# Mutations in a helical minibinder against a YdhG-like protein

The target is a YdhG-like domain-containing protein, and the sequence used may be a single domain of it. Its site combines aromatic and aliphatic side chains (Y54, L56, F65, Y79) with basic ones (K64, R102, R121, K125). The binder, a 65-residue miniprotein, starts with its second helix lying across this site. Every structure and outcome here is computed, with no laboratory measurement behind it.

Target sequence: MKQKSATAKSSKAGKPTTHDEYFGSVSADKRAPLQKLRKAIKTAAPNAEECISYQLPAFRLSGKFLVAYGAAANHCAFYPGSVITGLKNDLKNYDTSKGTIRFPAEKPLPATLVRKLVKLRMAEKR

Starting binder: SKEIERMIARADRKLDEYERQQAELAKLIAASGGIPNDELVAAAIAVIDLYEDTLDLYNELERLQ

Predicted starting complex, target first:
Amino acid sequence: MKQKSATAKSSKAGKPTTHDEYFGSVSADKRAPLQKLRKAIKTAAPNAEECISYQLPAFRLSGKFLVAYGAAANHCAFYPGSVITGLKNDLKNYDTSKGTIRFPAEKPLPATLVRKLVKLRMAEKR
Amino acid sequence: SKEIERMIARADRKLDEYERQQAELAKLIAASGGIPNDELVAAAIAVIDLYEDTLDLYNELERLQ
Repeated sequence: MKQKSATAKSSKAGKPTTHDEYFGSVSADKRAPLQKLRKAIKTAAPNAEECISYQLPAFRLSGKFLVAYGAAANHCAFYPGSVITGLKNDLKNYDTSKGTIRFPAEKPLPATLVRKLVKLRMAEKR
Repeated sequence: SKEIERMIARADRKLDEYERQQAELAKLIAASGGIPNDELVAAAIAVIDLYEDTLDLYNELERLQ
């Protein structure tokens, strides 16, 4: 679907302004697992707004940054912030670093795990 | 006013930390050659969180005065 409401602001073609535009640049194998992740986030935080931050799809809640996600060359990533330290057992078999959970396209994050992380993030932001 | 003084000191420490992390983020951006990576994204989110926390503390201090 094409959005043409901002014709006066098209100085840098190719940078996404919506999550749907971002998916246009995502390899086919990463689309389904990232759409699953997007859906799980929206279910946990139905009042969160979709936005683009640092050229990545993100969510804000009441004007505050909530979470982001994206595709890298060799993996998908979910960026729920420092809340991952409180779910060490749930994340013990996942590839993590500070604020980041990585997963291969063929092993999407379970929706229950995503909702848990998002709800912890919402509590942190109040 | 000891409570207000402690809040000011805490807010000032948060602002200092924000400024330090923003400087580190700028170095990571320069080193990345314009391609985002997980370390860069995580650092950017941390800077955003710190900015929002710092702003909350100063807004609360403004309310107490």

Each mutant is made from, and compared with, the best design so far, called the parent. Mutations are always in the binder.

## 1. D49→Q and E52→Y

D49→Q with E52→Y severely impairs predicted binding. In the parent, D49 forms salt bridges with target R121 and K125. E52 also pairs with K125, rests against target K64 and hydrogen-bonds to the backbone of target F65. The mutant has no reliable pose, so its contacts are unknown, but removing both acids plausibly leaves this basic patch without partners.

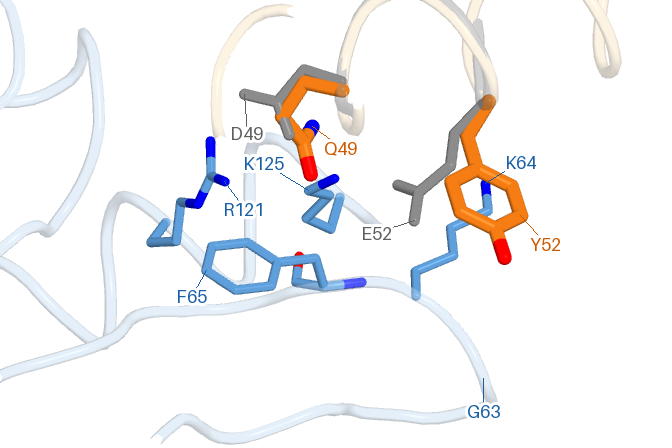
D49→Q and E52→Y, overlaid on the parent's pose near target K64, F65, R121 and K125, with old side chains gray, new ones orange and target residues blue. These views use one predicted model apiece and draw its polar contacts as dashes; the text follows the consensus of the predictions, so the two can differ.

## 2. I45→M and E52→R

Once I45→M and E52→R are made, the predicted interaction is badly undermined, and the binder cannot be placed with confidence. I45 normally sits against target F65 and Y79. Methionine is still hydrophobic but more flexible, while arginine brings positive charge to a position beside target K64 and K125. Repulsion is a likely contributor, although neither mutation is isolated.

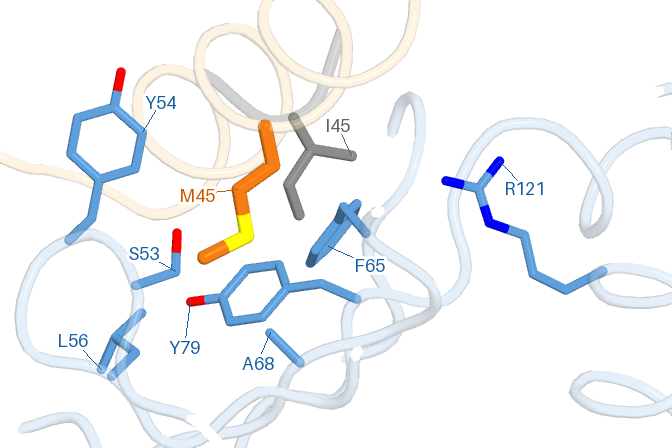
I45→M among target L56, F65 and Y79.

## 3. D38→T and D56→F

Predicted affinity following D38→T and D56→F turns out far lower, with no dependable pose. The parent's D38 hydrogen-bonds to target H75 and Y79, touches T100 and forms a salt bridge with R102. Binder D56 pairs with target K64. Neither replacement is charged, so the mutant gives up an ion pair at each end of the interface.

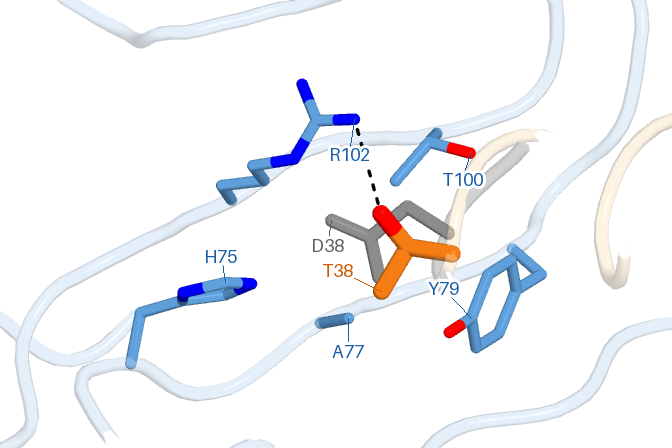
D38→T beside target H75, Y79, T100 and R102.

## 4. D38→S and V41→L

Judged against the parent, the D38→S, V41→L mutant has a much looser predicted hold, and its placement is uncertain. Serine can hydrogen-bond but lacks aspartate's charge for target R102. V41 lies against target L56 and Y79, where the longer leucine may fit poorly.

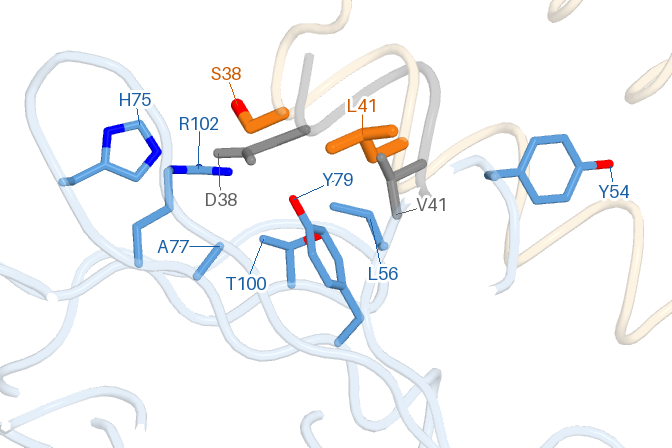
D38→S and V41→L near target L56, H75, Y79 and R102.

## 5. D38→E and E52→R

For D38→E with E52→R, the computed result is a large loss of binding, without a credible pose. Glutamate keeps the charge facing target R102, but its extra methylene could disturb the hydrogen bonds to H75 and Y79. The charge reversal near target K125 might be enough by itself, so tolerance for glutamate at 38 remains unresolved.

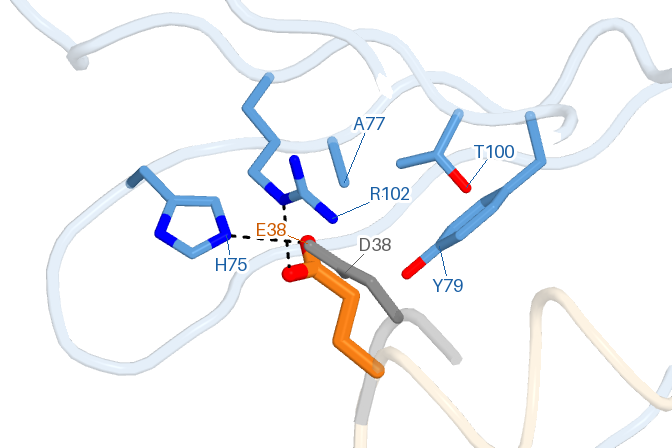
D38→E next to target H75, Y79 and R102.

## 6. D38→N and D49→G

D38→N with D49→G sharply weakens modelled binding and leaves the pose undetermined. Asparagine preserves aspartate's shape but not its charge toward target R102. Glycine removes the side chain that pairs with target R121 and K125, and it also tends to destabilize helices.

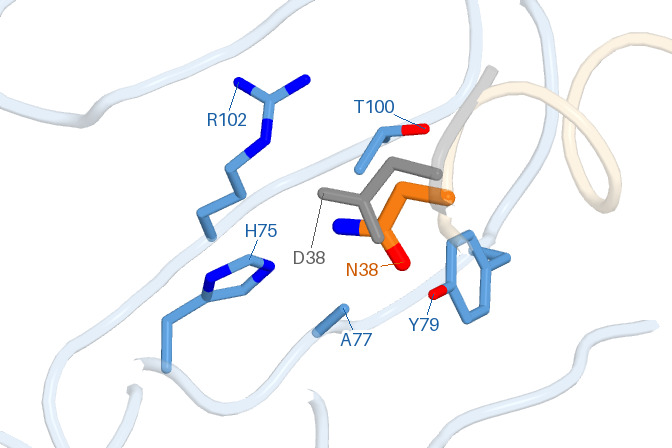
D38→N, superimposed on the parent's pose, with target H75, Y79 and R102.

## 7. V41→L and D49→E

With V41→L and D49→E in place, the predicted interaction is greatly weakened, and no trustworthy pose emerges. Each mutation keeps its chemical class and adds just one carbon. This suggests that the fit against target L56 and Y79, the reach to target R121 and K125, or both depend on side-chain length.

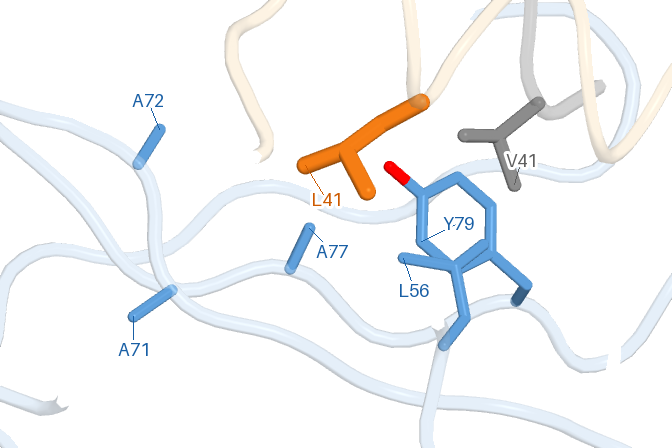
V41→L near target L56, A77 and Y79.

## 8. D38→A and D49→E

Expected affinity after D38→A and D49→E is far lower, again without a settled pose. Alanine can make none of D38's polar bonds to target H75, Y79 and R102. Keeping an acid at 49, opposite target R121 and K125, is not enough to preserve the complex.

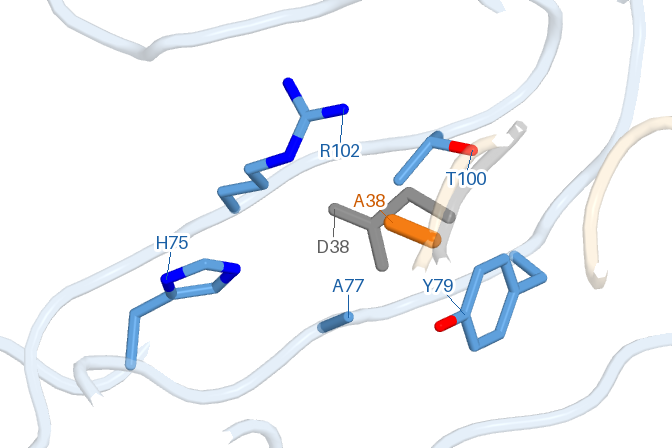
D38→A facing target H75, Y79 and R102.

## 9. A43→E and A44→L

Relative to the parent, the A43→E, A44→L mutant has a firmer predicted hold. A43 makes no consistent contact, whereas E43 forms a salt bridge with target K98. L44 touches target Y54 as alanine does, but offers the ring more hydrophobic surface. Binder G34 gains a backbone hydrogen bond to Y54, P36 settles against the same residue, and A42 meets target K98. Either mutation could account for the gain, and both are carried forward in the new parent.

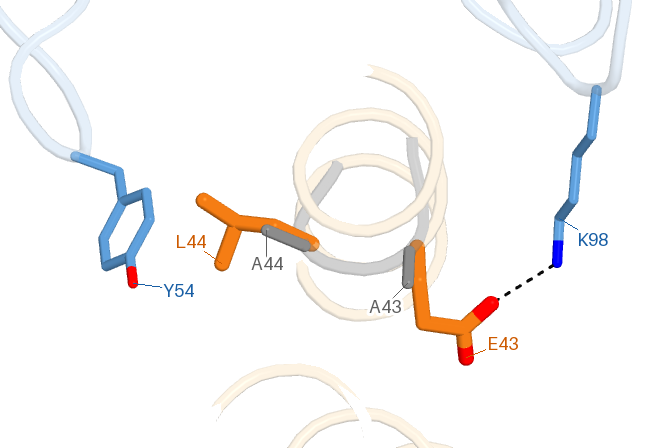
A44→L and A43→E with target Y54 and K98.

## 10. D38→M and V41→L

The modelled result for D38→M with V41→L is a large loss relative to the parent. M38 touches target A72 and Y79 but gives up aspartate's hydrogen bonds and its salt bridge to R102. L41 keeps target L56 and loses Y79. The binder shifts, drawing G34, P36 and L40 away from target Y54, while D12 and Y51 reach target K2 and K4. Nonpolar contact appears to be a poor substitute for D38's polar network, though leucine may share the blame.

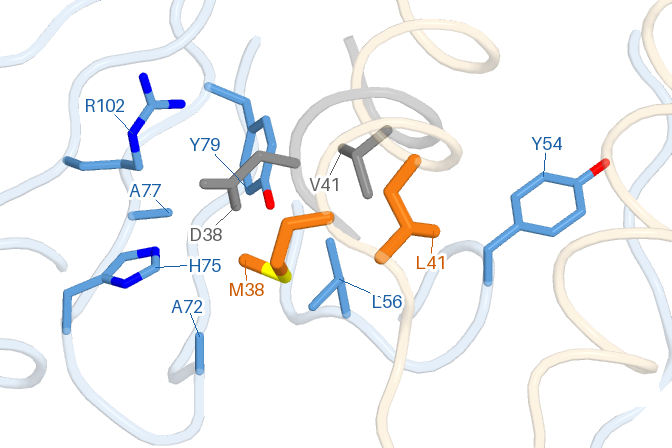
D38→M and V41→L among target L56, A72, Y79 and R102.

## 11. E43→L and A46→E

E43→L with A46→E leaves predicted binding about where it was. L43 loses the salt bridge to target K98, but E46, one helical turn along, takes it over where alanine only grazed the lysine. D38 stops packing against target R102, and A42 leaves K98. The lysine seems able to accept an acid from either position. The parent is retained.

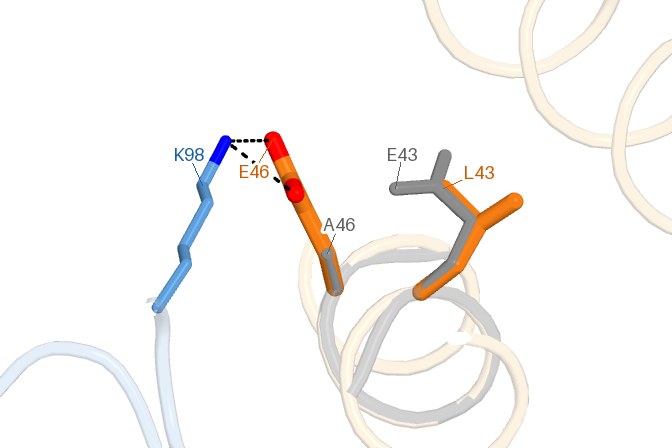
A46→E and E43→L around target K98.

## 12. A46→Q and E52→P

Once A46→Q and E52→P are introduced, the computed interaction is weakened. Q46 gains a hydrogen bond to target K98, but P52 keeps none of glutamate's contacts with target K64, F65 and K125. The binder repositions, with Q22 and A26 replacing G34, P36 and L40 at target Y54. Proline is the likelier cause, since it removes a charge and tends to distort a helix.

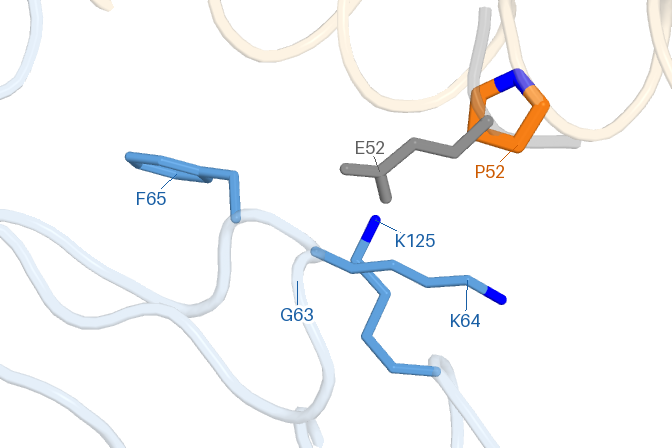
E52→P near target K64, F65 and K125.

## 13. D38→L and I45→L

Modelled affinity following D38→L and I45→L is much lower. L45 retains the contacts with target F65 and Y79. L38 lies against target L56 and A72, and a backbone hydrogen bond to Y79 replaces aspartate's side-chain bonds. In the altered pose, binder E39 pairs with target R102 instead, and G34, P36 and L40 leave target Y54. A substitute salt bridge apparently cannot make up for the rearrangement.

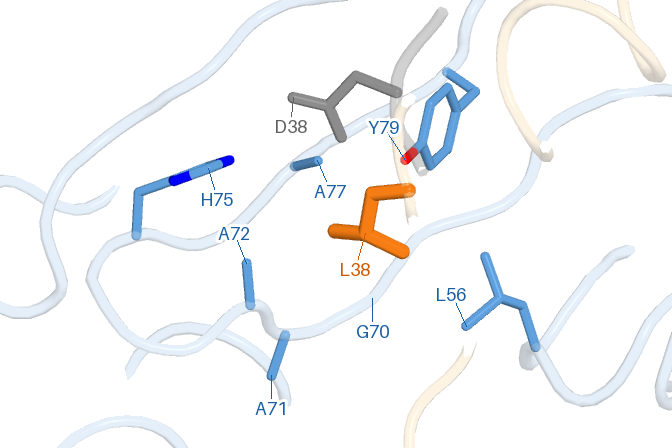
D38→L with target L56, A72, H75 and Y79.

## 14. R20→K and E62→K

Compared with the parent, the R20→K, E62→K mutant is predicted to hold the target more firmly. Neither position, in the first and second helix respectively, contacts the target consistently before or after, so direct contacts do not explain the gain. The pose shifts: binder A26 meets target Y54, and I35 reaches target A72 and A73. G34, P36 and L40 leave Y54, as in several weaker mutants, so that change alone is a poor guide to outcome. Both lysines pass into the new parent.

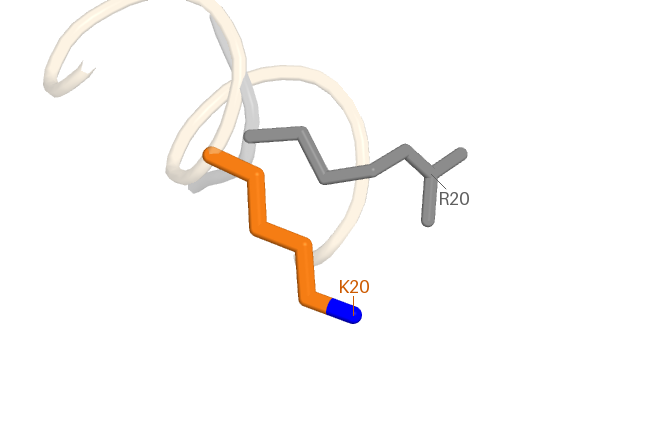
R20→K, with the old binder laid onto the new pose and no target residue close enough to draw.

## 15. P36→A and Y51→F

For P36→A with Y51→F, the predicted result is near parity with the parent. In the binder's loop, P36 rests on target L56, whereas A36 touches target A72 and forms a backbone-to-backbone hydrogen bond with A71. Unlike proline, alanine has an amide hydrogen to donate. F51 loses tyrosine's marginal contact with target K4 and S5, and binder A42 leaves target G99. These small exchanges may cancel, and the parent stands.

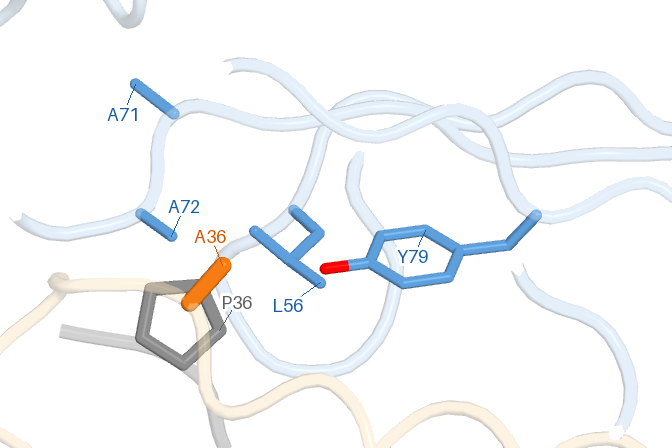
P36→A beside target L56, A71 and A72.

## 16. I29→P and D49→L

I29→P with D49→L strongly impairs computed binding. L49 lies against target F65 and R121 and avoids aspartate's close approach to the like charge of target E124, but it forfeits the salt bridges to R121 and K125. P29 loses isoleucine's faint contact with target Y54 and may disrupt the first helix. Binder I35 also leaves target A72 and A73. Lost charge pairing and backbone strain are both plausible causes.

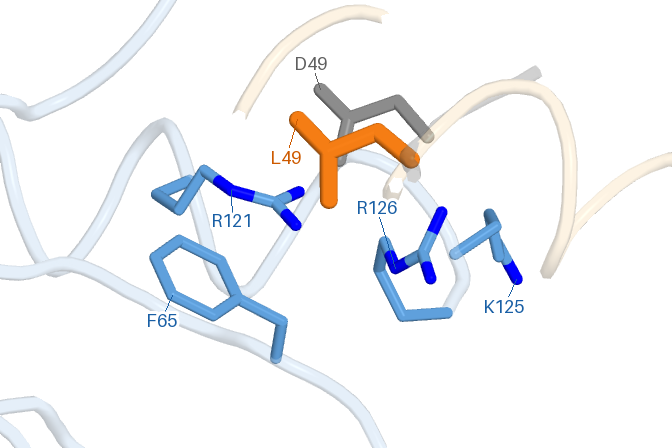
D49→L near target F65, R121 and K125.

## 17. V41→S and L44→A

After V41→S and L44→A, the predicted interaction is weaker. S41 keeps target Y79 but loses L56, and A44 meets target Y54 with a smaller side chain. The binder moves, bringing Q22 and I29 to Y54, while P36 leaves target L56 and D38 loses its hydrogen bond and packing with target Y79. Reduced hydrophobic bulk probably unseats this part of the helix.

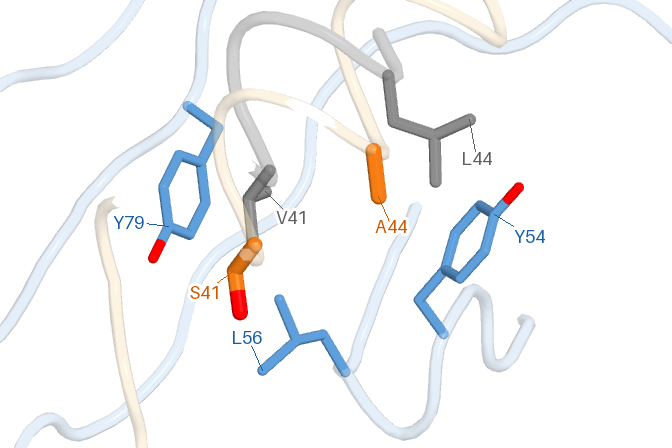
V41→S and L44→A with target Y54, L56 and Y79.

## The best design

The best design is mutant 14, which carries R20→K, A43→E, A44→L and E62→K. Its predicted binding is far better than that of the starting binder, and its interface is modelled with confidence.

Final binder: SKEIERMIARADRKLDEYEKQQAELAKLIAASGGIPNDELVAELIAVIDLYEDTLDLYNELKRLQ

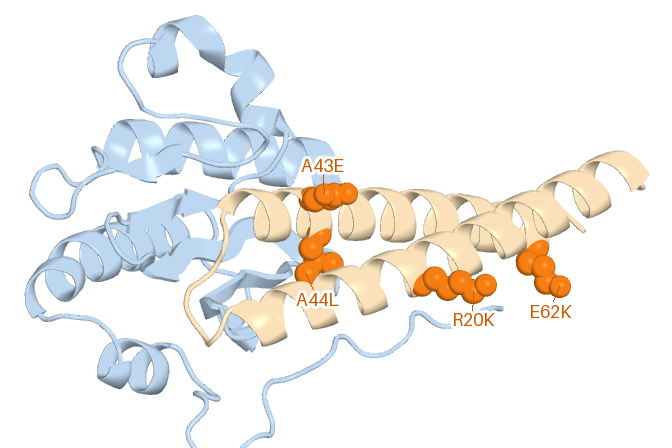
The final complex, with the target pale blue, the binder pale orange and side chains that differ from the start as orange spheres.

## What the predictions favor

The predictions favor a helix with a hydrophobic middle flanked by acids. At one end, binder D38 engages target H75, Y79 and R102. At the other, D49, E52 and D56 meet target R121, K125 and K64. Between them, V41, L44, I45 and I48 cover target Y54, L56, F65 and Y79, with A26 and the loop residues I35 and P36 extending the nonpolar contact.

Every mutant altering 38, 41, 45, 49, 52 or 56 fares worse, even with conservative replacements, so the original side chains are the safest choice. Because mutations come in pairs, these preferences are inferences. Leucine at 44 is favored over alanine on the same terms. There is more freedom at 36 and 51, and in placing an acid at 43 or 46, although the final model shows no steady salt bridge to target K98.

The changes to avoid are neutralizing or reversing the interface acids, enlarging V41 or making it polar, and putting proline or glycine into the helices.